# Nanobody substitutions against a Mu-like prophage FluMu protein

The target was the bacterial Mu-like prophage FluMu N-terminal domain-containing protein.

Target sequence: MPITVTNSSTKPVRSAGVNFAPGANTFEDGELSHAQLAQLEPVTELSLKHTQKQAPAAKPAKEPKQ

Starting nanobody, numbered sequentially along the chain: QVQLQESGGGLVQPGGSLRLSCAASGFTESISVMYWVRQAPEKGLEWVSTIDIDNGKTYYKESVKGRFTVSRDNAKNTLYLQMNSLKPEDAAQYYCATLEFTSGGEASTYRGQGTQVTVSS

A model of the two together, with the target as the first chain:
């Protein structure tokens, strides 16, 4: 399953041992390990193609920004 | 429904230790990784540590390497983070997290409500 990691900044961002060019960076299935994906997941400038859910309870954010 | 419940946070002095726990349940598909992230006030989320559930390999942010140990009790489905030699810069809300992958290639991120770690002299 391909994974796209989008760098929303104008500069390369390095995370999980990988340099992400500005814009979309597409990786083939298995190119990034799940451990690498976990490491880059919280990086603000990087976005995974994914659905983010907070567990266990539905709690509205105090701030409208995510 | 996925549930992640962190516990074990508290107030410690610099140099102190804490052990965080995360009880995990409700997964409908296999998970392959669990990890800790943290967030200090008015800062973004920061990755701390990961354990690969399939092979047991552990990974650490450089600034915590040698001080923190991530582990998992398979029988209890519980993730731990042993934090030693705590520094003021480690103070944050700590979240347990996992990634779940669907057959359609989408990843879902699950993160608990967090547990507070405060380090003060």

All structures and binding outcomes described here were computed, and none was measured.

## Candidate 1: G105W

With G105W in CDR3, the candidate scored about level with the starting design. Binder Gly105 had only grazed target Met1, Pro2 and Ile3. The tryptophan settled against Pro2, but elsewhere binder Ser32 lost its packing against target His34, so the gain and the loss may have offset each other. The starting sequence remained the working design.

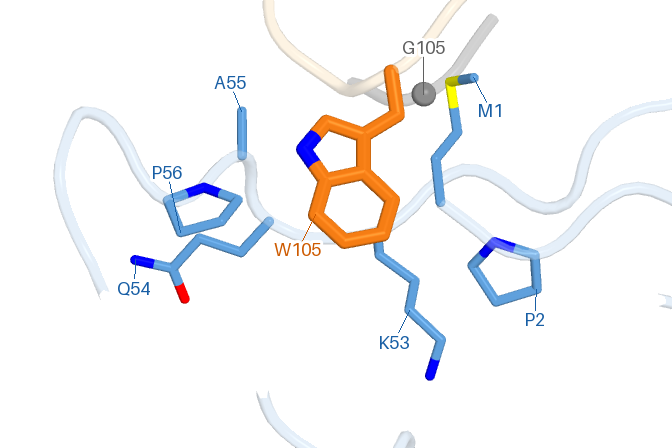
G105W with target Met1, Pro2 and Lys53 to Pro56, showing the old side chain in gray, the new one in orange and the target's residues in blue. In every panel, a dashed line is a polar contact in that particular model; some don't hold up in repeat predictions, and the text doesn't count them.

## Candidate 2: L99N, G105F and S108A

Together, the CDR3 substitutions L99N, G105F and S108A were predicted to diminish binding. Binder Leu99 had rested against Leu37 and Ala38 on the target helix, whereas Gly105 and Ser108 had made only glancing contacts. The candidate could not be placed reliably on the target, leaving its new contacts unknown. A polar amide facing two nonpolar side chains was a plausible cause, though the three substitutions were not separated. None was kept.

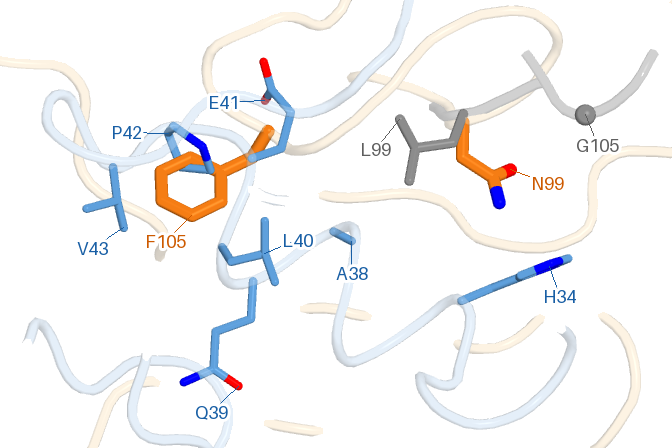
G105F and L99N laid onto the earlier design's pose, with target His34 and Ala38 to Val43.

## Candidate 3: F101N

The single CDR3 substitution F101N scored below the working design. The ring of binder Phe101 had lain against target His34 and Leu37, and no dependable pose emerged with asparagine in its place. The smaller, polar side chain probably could not supply the same broad nonpolar surface. Phe101 stayed.

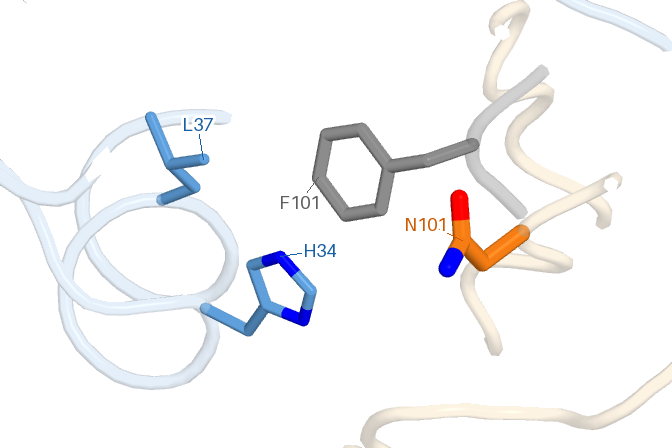
F101N laid onto the earlier design's pose, beside target His34 and Leu37.

## Candidate 4: S32H and G104L

Pairing S32H in CDR1 with G104L in CDR3 was predicted to boost binding. Binder Ser32 had both packed against target His34 and hydrogen-bonded to it, and His32 kept only the packing. Binder Gly104 had lacked a steady partner, while Leu104 brushed target Met1. An imidazole may offer His34 more surface than serine does, and replacing glycine may stiffen the loop, but the contacts did not clearly explain the gain. Both substitutions entered the working design.

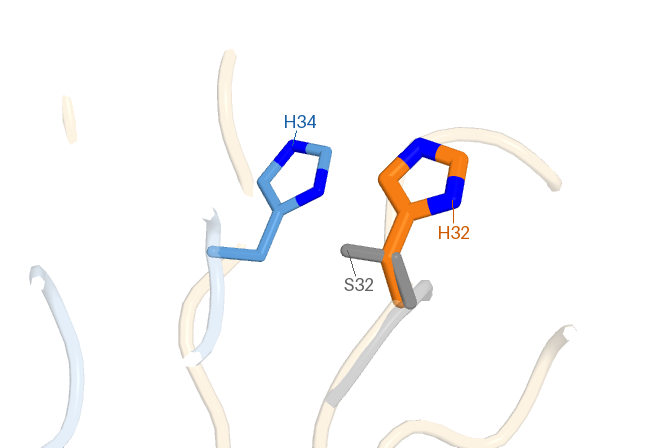
S32H beside target His34, with the old binder laid onto the new pose.

## Candidate 5: Y59K, F101T and T102I

The candidate carrying Y59K in CDR2 with F101T and T102I in CDR3 scored below the working design. Beforehand, binder Tyr59 had leaned on target Ala35, binder Phe101 had covered target Ile3, His34 and Leu37, and binder Thr102 had just reached target Met1. The new pose was too uncertain to read. Losing the Phe101 ring may have mattered, as in candidate 3, although the other two substitutions could have contributed. All three were dropped.

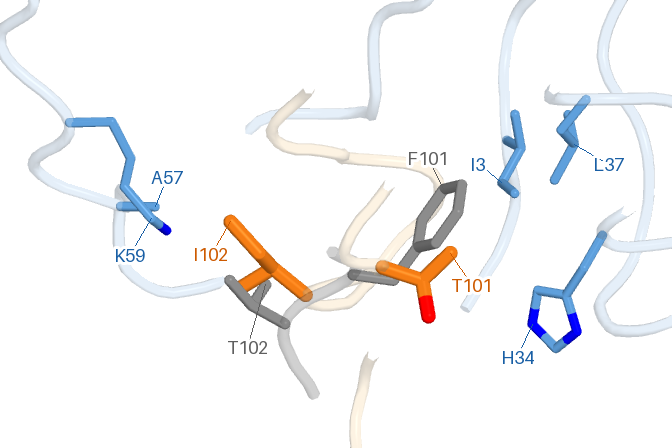
F101T and T102I laid onto the earlier design's pose, with target Ile3, His34, Leu37, Ala57 and Lys59.

## Candidate 6: Y35D and Y59D

Y35D in CDR1 and Y59D in CDR2 were predicted to diminish binding sharply. Binder Tyr35 had done two jobs, lying against target Ala38 and hydrogen-bonding to target Glu41, while binder Tyr59 had covered target Ala35. No reliable complex was obtained. Aspartates offer little nonpolar surface to the two alanines, and one at position 35 would probably repel Glu41 as well. The working design kept both tyrosines.

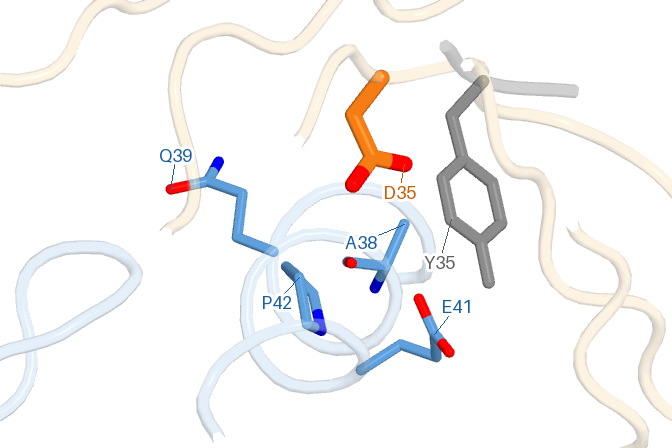
Y35D with target Ala38, Gln39, Glu41 and Pro42.

## Candidate 7: T50Y and E106Q

With T50Y in CDR2 and E106Q in CDR3, the nanobody scored far below the working design. Binder Thr50 had sat against target Ala35, and binder Glu106 had made only faint contact with target His50. The candidate's placement was unreliable, so any cause remained an inference. Tyrosine may have been too bulky for the space that threonine filled beside the helix, though the lost charge at position 106 could also have counted. Neither substitution was retained.

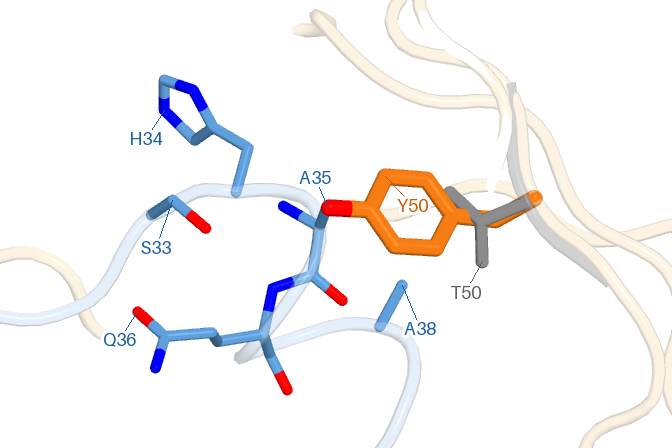
T50Y laid onto the earlier design's pose, with target Ser33 to Gln36 and Ala38.

## Candidate 8: Y35R, Y59L and L104V

Y35R, Y59L and L104V, one in each CDR, were predicted to diminish binding greatly. They removed the binder tyrosines that had met target Ala35, Ala38 and Glu41, and shortened the leucine that had skimmed target Met1. Arginine could in principle pair with Glu41, but there was no trustworthy pose to show it. Since both charges at position 35 had now fared poorly, the ring's shape may have mattered more than charge, although Tyr59 was replaced both times too. The candidate was set aside.

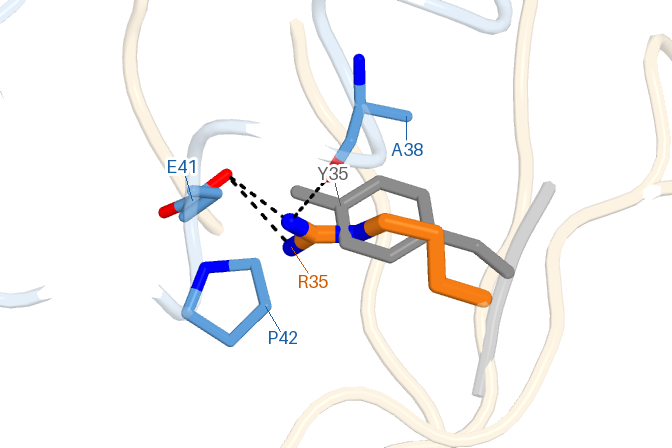
Y35R with target Ala38, Glu41 and Pro42.

## Candidate 9: L104D

L104D in CDR3 left predicted binding essentially unchanged. Binder Leu104 had been in marginal contact with target Met1, and Asp104 found no steady partner. As the pose shifted, binder Thr109 gained a hydrogen bond to target Glu41 and binder Phe101 came away from target His34. The tolerance for a charge suggested that the leucine's nonpolar surface contributed little. The working design stayed as it was.

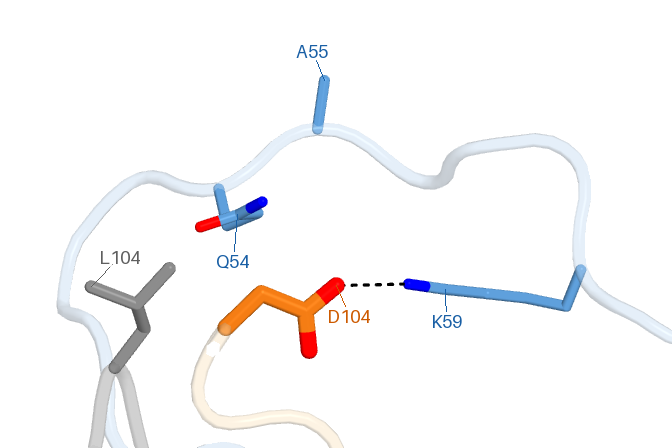
L104D with target Gln54, Ala55 and Lys59.

## Candidate 10: L99F and A107L

The CDR3 pair L99F and A107L scored above the working design. Binder Phe99 met the same target residues as the leucine had, Leu37 and Ala38. Binder Ala107 had grazed target Leu48, and Leu107 lightly touched both Leu48 and Glu41.

The pose also shifted. Binder Phe101 left target Ile3, His34 and Leu37 for Lys49 and His50 on a target strand, and binder Gly105 formed a backbone-to-backbone hydrogen bond with His50. Fuller coverage of the helix by the larger ring, the new hold on the strand, or both could have produced the gain. Neither substitution was tested alone, and both were carried forward.

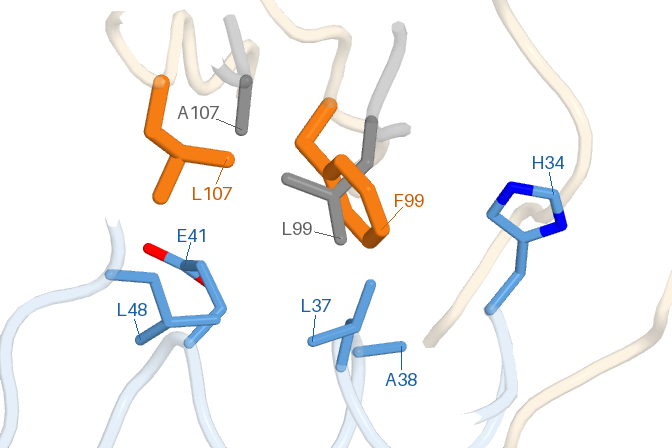
L99F and A107L with target His34, Leu37, Ala38, Glu41 and Leu48.

## Candidate 11: Y35N and F99I

Combining Y35N in CDR1 with F99I in CDR3 gave a candidate that scored far below the working design. Binder Tyr35 had packed against target Ala38 and Glu41 and hydrogen-bonded to the latter. Asn35 still met Ala38 and bonded to its backbone, but no longer reached Glu41. Binder Ile99 kept target Leu37 and exchanged Ala38 for Glu41.

In the shifted pose, binder Glu106 lost a salt bridge to target Lys49, and binder Thr109 lost a hydrogen bond to target Glu41. New packing of binder Phe101 against target Ile3, and of binder Leu107 against target Leu48, apparently did not make up for the missing rings and polar bonds. The pair was discarded.

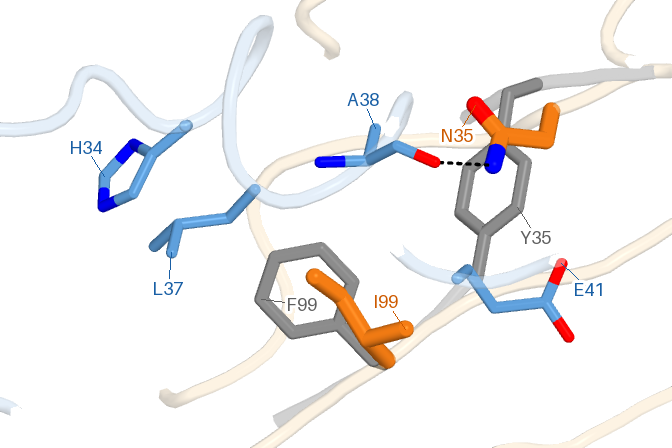
F99I and Y35N with target His34, Leu37, Ala38 and Glu41.

## Candidate 12: E106G

On its own, E106G in CDR3 was predicted to diminish binding. Binder Glu106 had lain along target Lys49 and formed a salt bridge with it, whereas glycine scarcely reached the lysine. The pose moved, bringing binder Phe99, Phe101 and Leu107 against target His34, Leu37 and Leu48, respectively, and breaking the hydrogen bond from binder Thr109 to target Glu41. The lost polar interactions seemed to outweigh the added packing, and glycine may also have loosened the loop. E106G was not adopted.

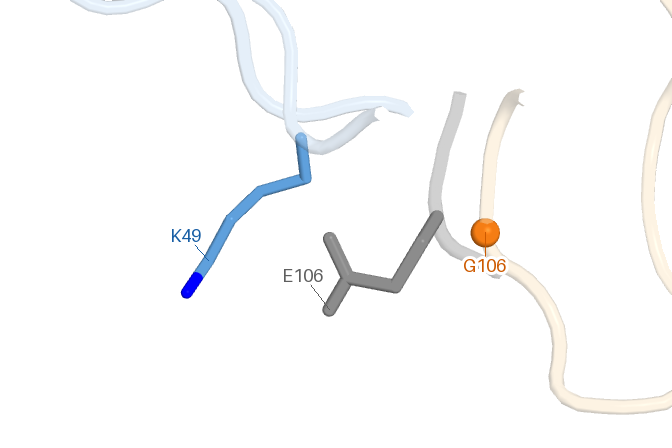
E106G beside target Lys49, with the old binder laid onto the new pose.

## Candidate 13: S108T

The CDR3 substitution S108T scored on a par with the working design. Neither serine nor threonine made a lasting contact with the target, so the extra methyl group presumably had nothing to engage. The substitution was not carried forward.

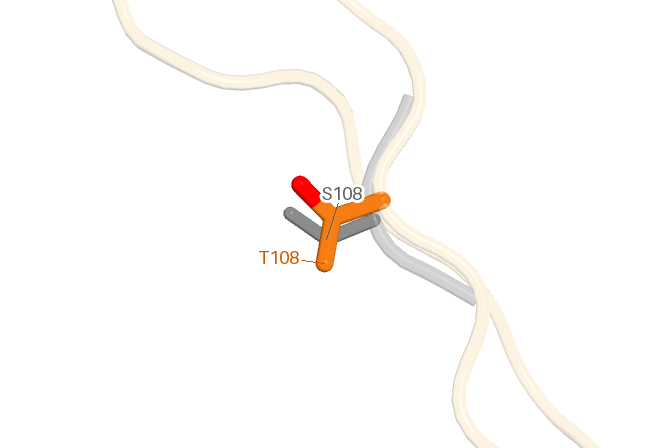
S108T, with no target residue close enough to be drawn.

## Candidate 14: Y59R and F101I

Y59R in CDR2 together with F101I in CDR3 scored below the working design. Binder Arg59 preserved the tyrosine's contact with target Ala35. Binder Ile101, however, lay against target His34, whereas the phenylalanine had covered Lys49 and His50.

The altered pose added packing from binder Phe99 to target His34 and from binder Leu107 to target Leu48. It cost binder Gly105 its backbone bond to His50, binder Glu106 its salt bridge to Lys49, and binder Tyr35 its packing against target Glu41. This suggested that the Phe101 ring helped hold CDR3 on the strand, though a cost from Y59R could not be excluded. Neither was kept.

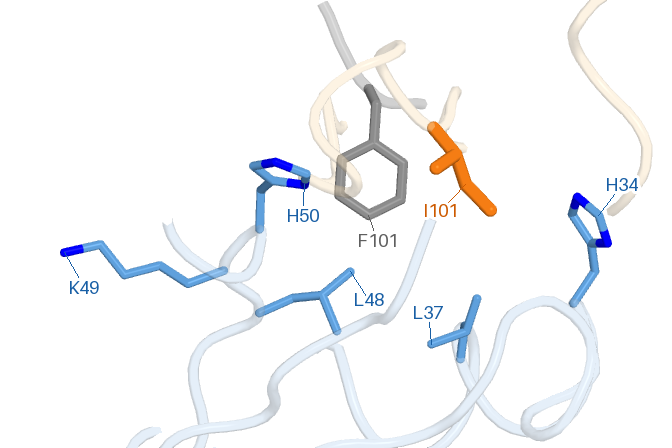
F101I with target His34, Leu37 and Leu48 to His50.

## Candidate 15: E106D

Shortening an acidic CDR3 side chain through E106D was predicted to boost binding. Binder Asp106 kept the salt bridge to target Lys49, without the packing that glutamate had made there. No added contact accounted for the gain. Aspartate has one fewer rotatable bond and may form the same charge pair at a smaller cost in flexibility, a reading consistent with the decline when glycine removed the charge. Asp106 joined the working design.

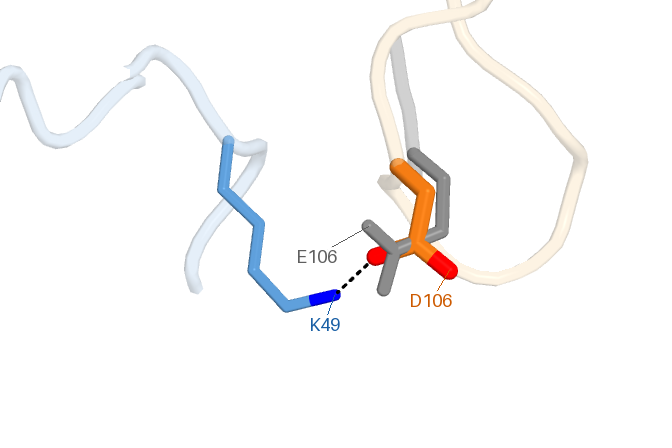
E106D beside target Lys49.

## Candidate 16: F101Q and L104W

With F101Q and L104W in CDR3, the candidate scored below the working design. Binder Phe101 had spanned target Leu37, Leu48, Lys49 and His50, but glutamine only skimmed Ile3 and Leu37. Binder Leu104 had made a backbone hydrogen bond to target Lys49, while tryptophan merely brushed Lys49 and Met1.

The pose shifted much as in candidate 14. Binder Phe99 and Leu107 gained packing, but the backbone bond to target His50, the salt bridge to target Lys49 and the packing of binder Tyr35 against target Glu41 disappeared. The repeated pattern pointed toward the loss of Phe101, without ruling out an effect of Trp104. Both substitutions were dropped.

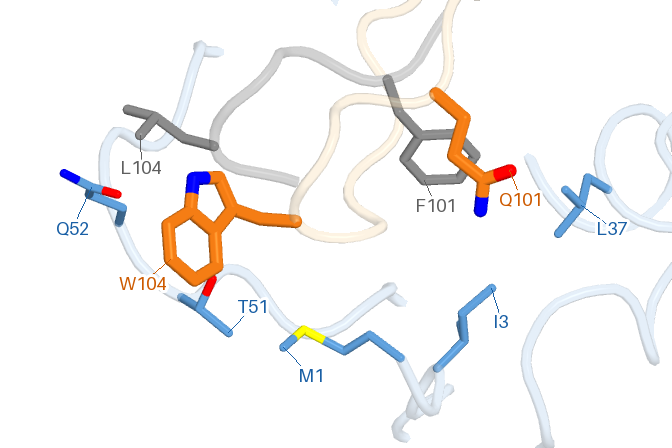
F101Q and L104W with target Met1, Ile3, Leu37, Thr51 and Gln52, the old binder laid onto the new pose.

## Candidate 17: T102D, L104Y and S108I

The CDR3 combination T102D, L104Y and S108I scored above the working design. Binder Tyr104 made the same backbone hydrogen bond to target Lys49 as leucine had, and binder positions 102 and 108 had no persistent target contact before or after. The contacts therefore left the gain unexplained, and no single substitution could be credited. All three were kept.

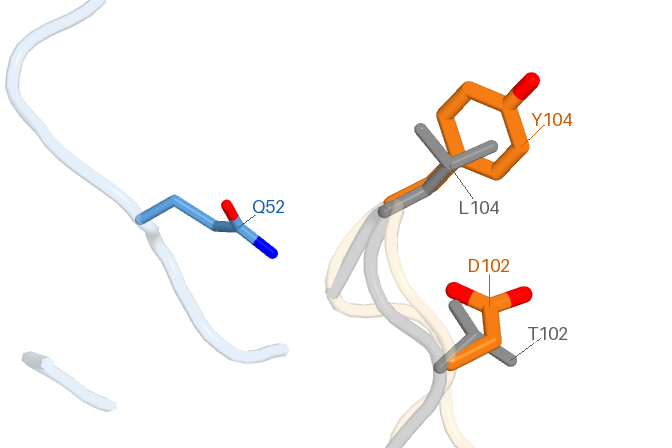
L104Y and T102D with target Gln52.

## The resulting design: S32H, L99F, T102D, G104Y, E106D, A107L and S108I

Candidate 17 was the best design overall. It scored far above the starting nanobody, and its interface was predicted with moderate confidence.

Final sequence: QVQLQESGGGLVQPGGSLRLSCAASGFTESIHVMYWVRQAPEKGLEWVSTIDIDNGKTYYKESVKGRFTVSRDNAKNTLYLQMNSLKPEDAAQYYCATFEFDSYGDLITYRGQGTQVTVSS

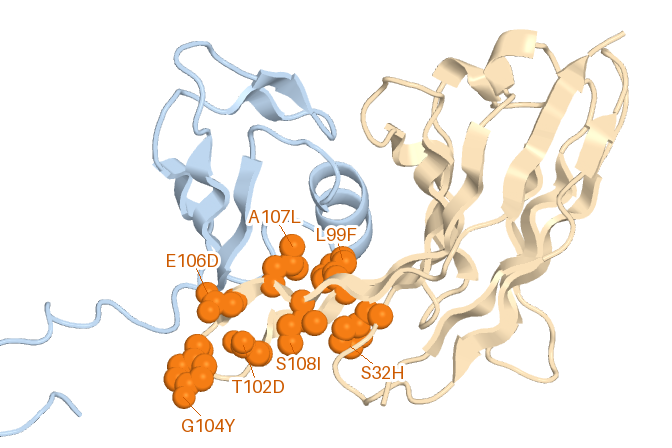
The whole final complex, with the target in pale blue, the binder in pale orange and the side chains that differ from the start as orange spheres.

## What the predictions favored against this target

Along the target helix, the predictions favored aromatic binder residues: Tyr35 against Ala38 and Glu41, Phe99 over Leu37 and Ala38, and Tyr59 beside the compact Thr50 at Ala35. Binder Tyr35 and Thr109 both hydrogen-bonded to target Glu41, and binder His32 and Val33 met target His34. In the binder framework, which was never varied, the nonpolar Val37 and Leu45 covered target Pro42, and Trp47 lay against target Gln39.

Along the target strand from Leu48 to His50, the favored arrangement had binder Phe101 for packing, backbone hydrogen bonds from binder positions 104 and 105, and an acid at binder position 106 paired with Lys49. Aspartate scored above glutamate there.

The clearest changes to avoid, each supported by a single substitution, were giving up the ring at binder position 101 and stripping away the acidic side chain at 106. Replacing Tyr35 or putting a bulky ring at position 50 accompanied the largest losses in predicted binding, and candidates that replaced Tyr59 or put asparagine or isoleucine at 99 also scored lower, although each of these came with other substitutions.